Q: What is the target?

A: It is a DUF5329 domain-containing protein from Paracoccus, possibly just one domain of it.

Q: Where is the site, and what are the sequences?

A: The site spans helices and neighbouring loops, and the binder is a nanobody. Structures and binding changes alike are computed, and none is confirmed by measurement.

Target: MSAMKPAALALLVALAHPAQAEAPPPVVAQEIEALLDSIESSGCRFNRNGTWYAAEKVRPHLQTKLDYIAKRGKLTSTEQFIDLAASKSSVSGKPYLIQCGSDPEQASRAWLLQKLKALRS

Starting nanobody: QVQLVESGGGLVQAGGSLRLSCAASGYTIDDYVMGWFRQAPGKEREGVAAMYGDGSLPLYADSVKGRFTISRDKGKNTVYLQMDSLKPEDTATYYCAAGFVINVDREYKHWGQGTQVTVSS

Backbone model:
């Protein structure tokens, strides 16, 4: 009986692990960065779980979420990131909101999708 | 085969403390959003706390902020809910839940069986 089979098999399994995170496609990474820049420069305030935050506080918060998500799985679209990080509370299920100037508040998801559409046109 | 098992529930007087544990098996919680939910008789289930599985970005329902703390053990695949200054209105069945970080809808797909917490006056 060969004593080498378990070690070789364990090494191959580690190298072939299907759950390893991969970098998002370059276009998705560029779109996400542009959306984060749009948030930071928007002059809007954002409601997360009932509390309003200035845009400059939201940008780094979403960066932390992006870093976590991208490390643990492959983002395949910008819309996926919007849904995972910027659309609703993981505790309350309530939608995140944005309010700009004197405009009515709206869902952050809708605002981000409009920005994304503009980026792609 | 993800399994979540809660423990630590019981009867406690108002003002007291309990610590709930949620042991996860079959995978590492680092790839998940971990949450605690509760349901009192005749009420809808509500979110209590959530965090990324590495312990980052904890989030709380307004009703428990400052009293409850979600955390994880660095050396174990276990999530905790420390509940201090308990009130009779905290009486409920408490559930641990996990949602895969890459899930587009952030739905909690894995649920424990629940543990009863009863707070007497």
């Amino acid at each position: 009986m060969s004593a080498m089979k378990p070690a070789a098999l364990a090494l191959l399994v580690a190298l072939a692990h299907p759950a390893q995170a991969e970098a998002p496609p370059p276009v998705v990474a560029q779109e996400i960065e542009a959306l984060l820049d749009s948030i930071e420069s928007s002059g809007c305030r954002f409601n997360r779980n009932g509390t309003w935050y200035a845009a400059e506080k939201v940008r780094p918060h979403l960066q932390t979420k992006l870093d976590y998500i991208a490390k643990r799985g492959k983002l395949t679209s910008t819309e996926q990131f919007i849904d995972l990080a910027a659309s609703k509370s993981s505790v309350s299920g309530k939608p995140y909101l944005i309010q700009c100037g004197s405009d009515p508040e709206q869902a952050s998801r809708a605002w981000l999708l409009q920005k994304l559409k503009a980026l792609r046109s | 085969q993800v399994q979540l098992v809660e423990s630590g529930g019981g009867l406690v007087q108002a003002g007291g403390s309990l610590r709930l544990s949620c042991a996860a098996s079959g995978y590492t919680i680092d790839d998940y959003v971990m949450g605690w939910f509760r349901q009192a008789p005749g009420k809808e289930r509500e979110g209590v706390a959530a965090m990324y599985g590495d312990g980052s970005l904890p989030l709380y329902a307004d009703s428990v902020k400052g009293r409850f703390t979600i955390s994880r053990d660095k050396g174990k695949n276990t999530v905790y809910l420390q509940m201090d200054s308990l009130k009779p209105e905290d009486t409920a069945t408490y559930y641990c839940a996990a949602g895969f970080v890459i899930n587009v809808d952030r739905e909690y797909k894995h649920w424990g069986q629940g543990t009863q917490v009863t707070v007497s006056s």

Numbering is sequential along each chain, not by an antibody scheme. The parent sequence is the best design so far.

Q: What happens with leucine in place of the nanobody's Ala50, glutamine in place of Tyr52 and valine in place of Asp54?

A: Predicted binding is much weaker, with no reliable pose. In the parent sequence, Ala50 rests on target Ser90, Tyr52 on target Lys65 and Tyr68, and Asp54 on Tyr68. Disturbing this CDR2 surface may be costly, but no single edit can be blamed.

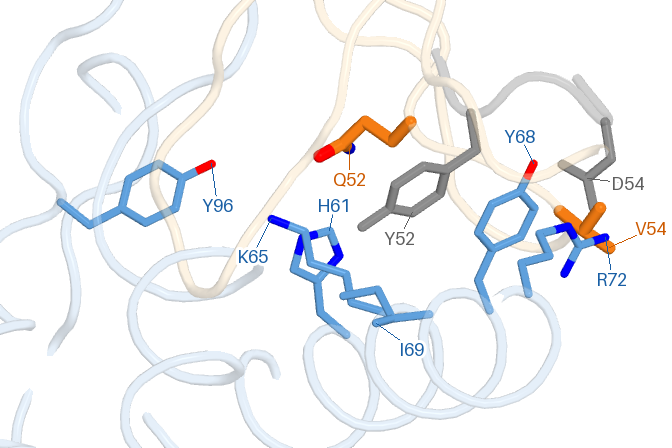
Val54 and Gln52 are overlaid on the parent pose near target Lys65 and Tyr68, with old side chains gray, new ones orange and target residues blue. Here and below, any dashes link polar atoms that lie close in one sampled model; the discussion ignores those that don't recur across predictions.

Q: And asparagine in place of Asp54, with histidine in place of Tyr108?

A: This mutant is far inferior by the score and has no dependable placement. Asp54's backbone hydrogen bond to target Tyr68 and Tyr108's bond to the backbone of target Ser90 are both at stake.

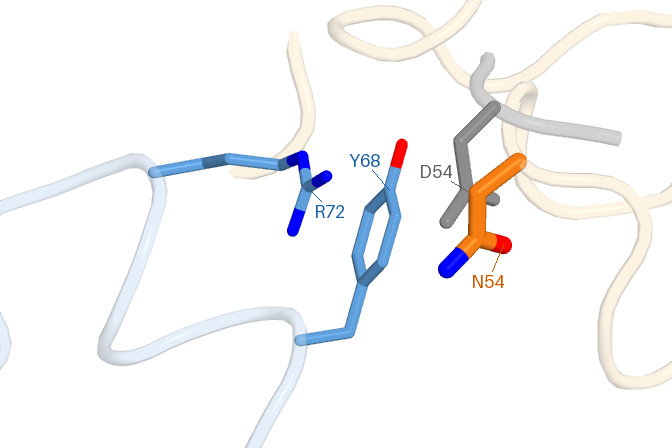
Asparagine replaces Asp54 beside target Tyr68 and Arg72.

Q: What about tryptophan in place of Leu59, lysine in place of Val104 and asparagine in place of Tyr108?

A: By the model, it is much less likely to bind, and its position is uncertain. Leu59 originally sits against target Asn49 and Val91, and Val104 against target Asp83. Tryptophan may be too bulky, though the other edits could matter too.

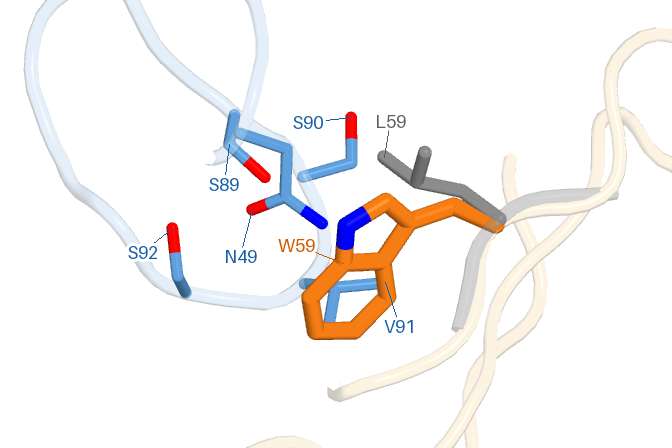
Trp59 is overlaid on the parent pose near target Asn49 and Val91.

Q: What does leucine in place of Ile102 do?

A: Predicted binding is stronger, and the edit carries forward. This CDR3 residue still meets target Gly73 but loses its backbone hydrogen bond to target Gln80. Meanwhile, Val104 gains packing on target Leu84, and Arg106 no longer lies near the like charge of target Lys65. Moving the side chain's branch point may let the loop settle better.

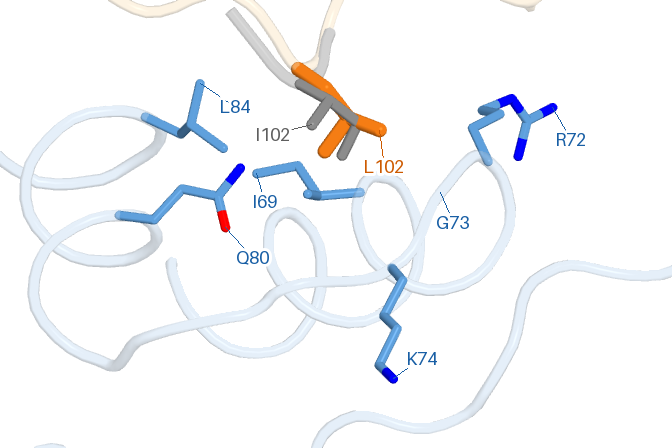
Leucine replaces Ile102 near target Gly73, Gln80 and Leu84.

Q: How does glutamine in place of Val33 fare?

A: It is about level by the score and is not kept. Valine only grazes target Ser90, whereas glutamine packs and hydrogen-bonds there. Asp31 also gains packing on target Arg72, and a backbone bond to target Tyr68 appears at Tyr32 but disappears at Asp54. Gains and losses may cancel.

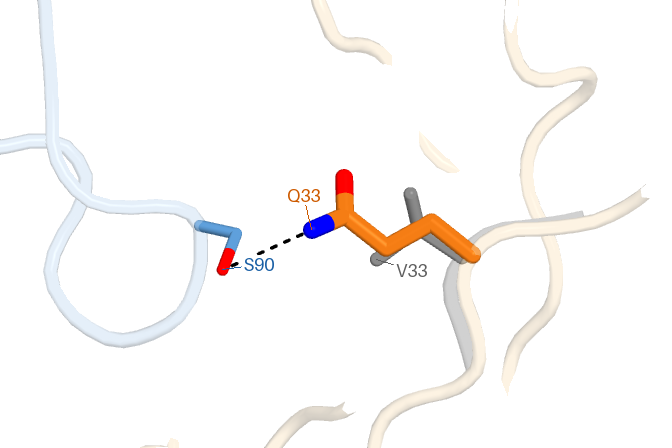
Glutamine replaces Val33 beside target Ser90.

Q: And valine in place of Leu59, with lysine in place of Gly99?

A: The mutant is more likely to bind, by the model, and becomes the parent sequence. Valine keeps leucine's contacts with target Asn49 and Val91, while lysine hydrogen-bonds to target Ser90, where glycine has no lasting contact. Ala50 also reaches Val91, and Arg106 bonds to the backbone of target Asp83. Either edit could be responsible.

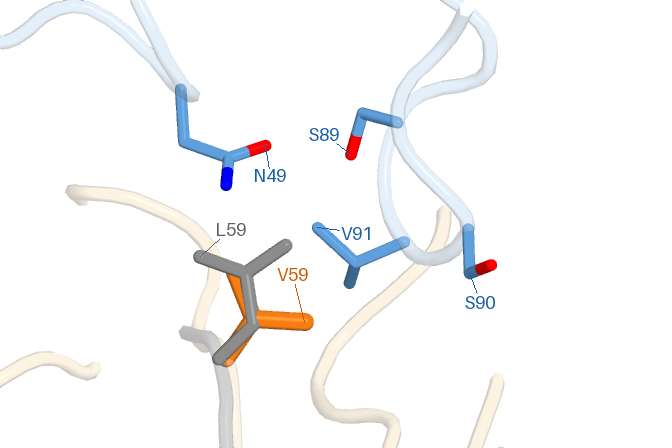
Valine replaces Leu59 near target Asn49 and Val91.

Q: What follows from glutamine in place of Arg106, aspartate in place of Glu107 and asparagine in place of Tyr108?

A: The result is superior by the score, so all three stay. Arginine's bonds to the backbone of target Asp83 and Lys88 give way to a faint touch on Lys88. Positions 108, 99 and 50 lose their hold around target Ser90, and position 107 has no stable contact either way. However, Leu102 gains packing on target Arg72 and Leu75 and regains the backbone bond to Gln80. Better seating there may outweigh the losses.

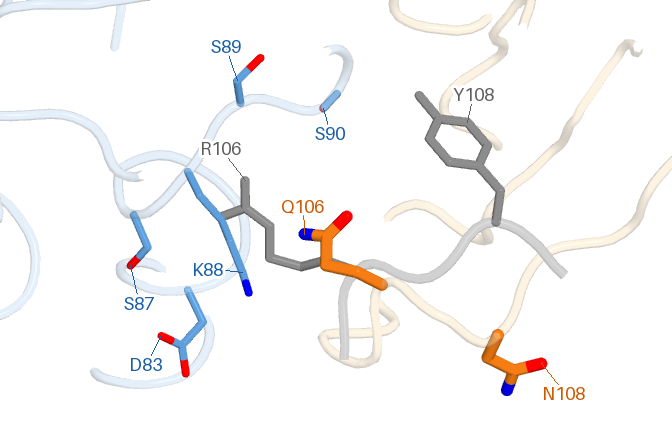
Gln106 and Asn108 replace arginine and tyrosine near target Asp83, Lys88 and Ser90.

Q: What about tyrosine in place of Gly53 and proline in place of Asp54?

A: Predicted binding is far weaker, and no convincing pose emerges. Both original residues hydrogen-bond through their backbones to target Tyr68. Proline lacks a backbone NH, and replacing glycine restricts the turn, so either could spoil that geometry.

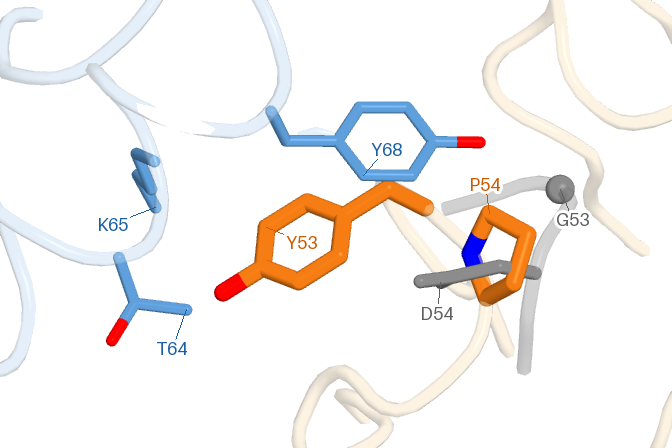
Tyr53 and Pro54 are overlaid on the parent pose near target Lys65 and Tyr68.

Q: And threonine in place of Asp30?

A: Predicted binding is essentially unchanged, and the parent sequence stands. Both residues bond to target Tyr68 and Arg72 through their backbone, which suggests the negative charge is dispensable.

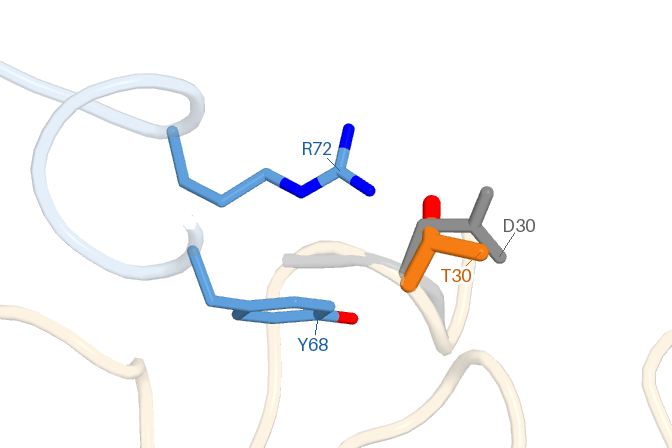
Threonine replaces Asp30 beside target Tyr68 and Arg72.

Q: What happens with valine in place of Asp30 and asparagine in place of Tyr52?

A: The model makes this mutant much less likely to bind and cannot place it reliably. Asparagine lacks the broad ring that Tyr52 lays against target Lys65 and Tyr68. That is a plausible cause, although valine may also disturb position 30's backbone bonds.

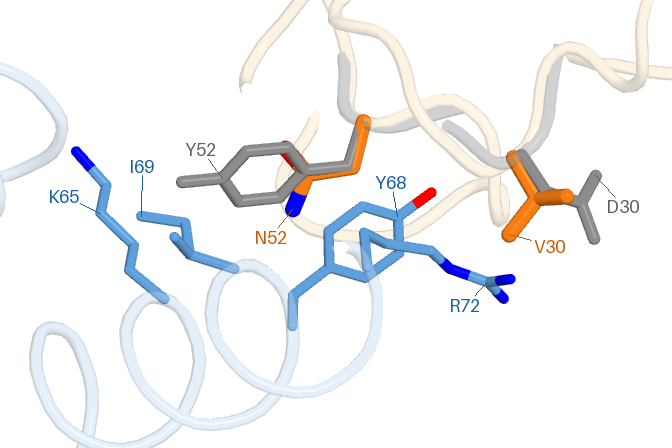
Asn52 and Val30 are overlaid on the parent pose near target Lys65, Tyr68 and Arg72.

Q: How about asparagine in place of Asp54 and lysine in place of Leu102?

A: By the score, it is far inferior. Asparagine preserves the contacts with target Tyr68. Lysine packs on target Ile69 and Leu84 and bonds to the backbone of Gly73 and Lys74, but gives up leucine's contacts with Arg72, Leu75 and Gln80. A charge may suit this partly hydrophobic patch poorly, though asparagine could contribute too.

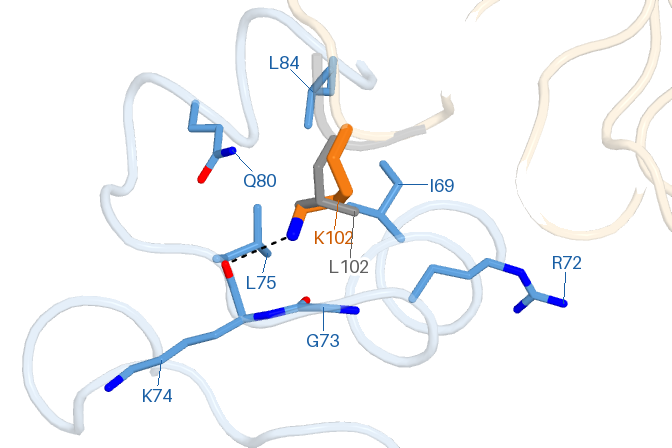
Lysine replaces Leu102 among target Ile69, Gly73, Lys74 and Leu84.

Q: What does tyrosine in place of Asp54 do?

A: Predicted binding is much weaker, with no trustworthy pose. Aspartate packs and bonds against target Tyr68, and a large ring may not fit that turn.

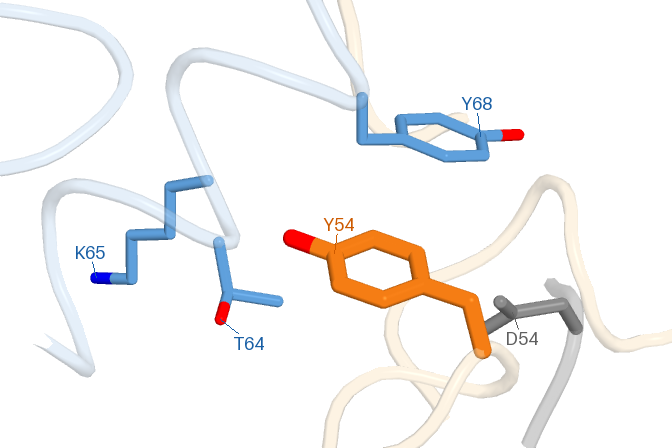
Tyrosine replaces Asp54 near target Thr64, Lys65 and Tyr68.

Q: And glycine in place of Ala50, histidine in place of Tyr52 and leucine in place of Gln106?

A: This mutant is far less likely to bind, by the model, and its placement is unresolved. Ala50 and Gln106 only brush the target, so losing Tyr52's packing on target Lys65 and Tyr68 is the likeliest cause, though it is not isolated.

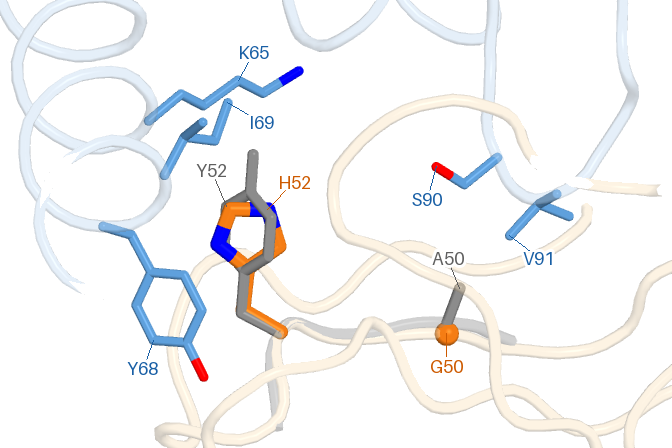
His52 and Gly50 are overlaid on the parent pose near target Lys65, Tyr68 and Ser90.

Q: What about tyrosine in place of Leu102?

A: It is inferior by the score. Tyrosine touches more of the target, adding Lys74 and Leu84, and bonds to the backbone of Ile69 and Gly73. Yet its own backbone bond to target Gln80 goes, as do Asp54's bond to Tyr68, Val101's packing on Arg72 and Val104's on Gln80. The ring may push neighbouring residues out of position.

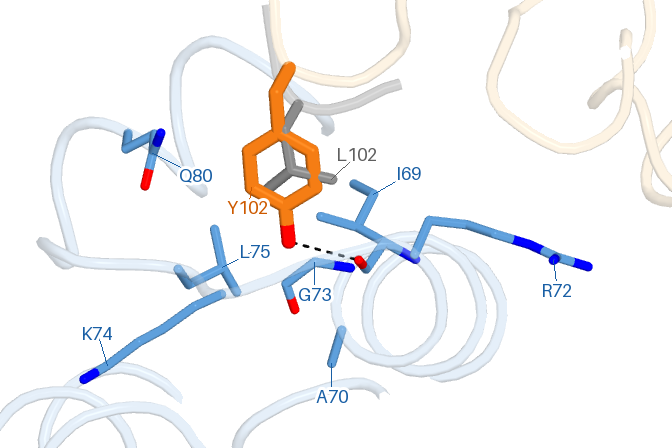
Tyrosine replaces Leu102 among target Ile69, Arg72, Gly73 and Leu75.

Q: And glycine in place of Ser56?

A: Predicted binding is far weaker. Both residues merely skim target Tyr68, so the local contact does not explain it. Elsewhere, Val59 loses target Asn49, Val101 loses Tyr68 and Leu102 loses Arg72, perhaps because a more flexible CDR2 shifts the whole fit.

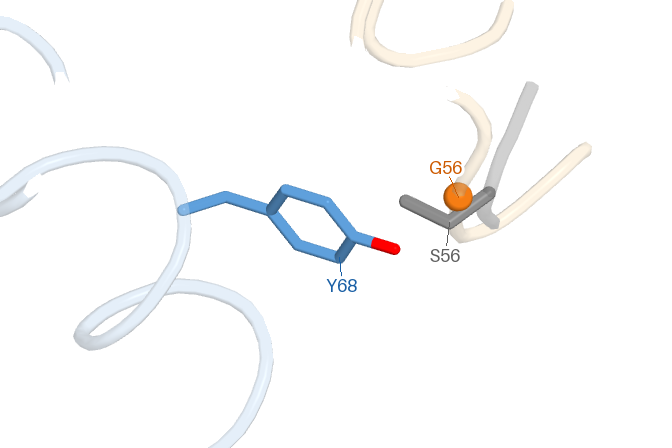
Glycine replaces Ser56 beside target Tyr68.

Q: Which design is best overall?

A: The one carrying Val59, Lys99, Leu102, Gln106, Asp107 and Asn108. Its predicted binding is much stronger than the starting nanobody's, and its interface is modelled with confidence.

Final nanobody: QVQLVESGGGLVQAGGSLRLSCAASGYTIDDYVMGWFRQAPGKEREGVAAMYGDGSLPVYADSVKGRFTISRDKGKNTVYLQMDSLKPEDTATYYCAAKFVLNVDQDNKHWGQGTQVTVSS

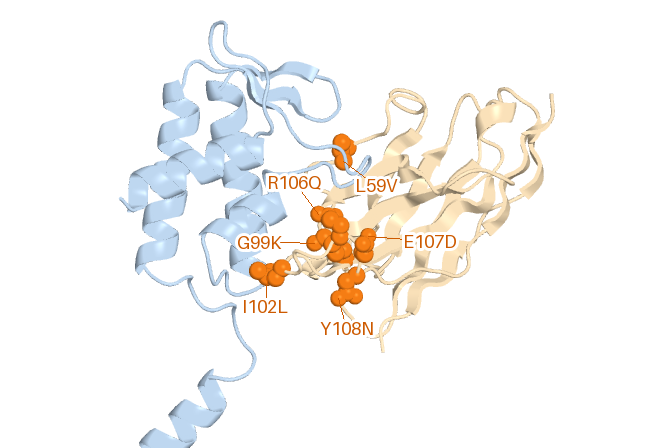
The final complex shows the target in pale blue, the nanobody in pale orange and the changed side chains as orange spheres.

Q: What does this target want from a binder?

A: The predictions favor a close fit around target Tyr68 and Arg72. The nanobody's Tyr52 supplies an aromatic face, while Gly53, Asp54 and position 30, as aspartate or threonine, supply backbone hydrogen bonds. Asp31 forms a salt bridge with Arg72.

Medium-sized hydrophobic side chains on the nanobody complete the interface: Leu57 against target His61, Thr64 and Lys65; Val59 against Asn49 and Val91; Val101 against Tyr68 and Arg72; Leu102 among Ile69, Arg72, Gly73 and Leu75; and Val104 against Gln80, Asp83 and Leu84. Side-chain hydrogen bonds around target Ser90 appear optional.

The predictions disfavor tyrosine at nanobody positions 54 and 102 and glycine at 56. Replacing Tyr52 or putting lysine at 102 also looks risky, though those edits appear only in combination with others.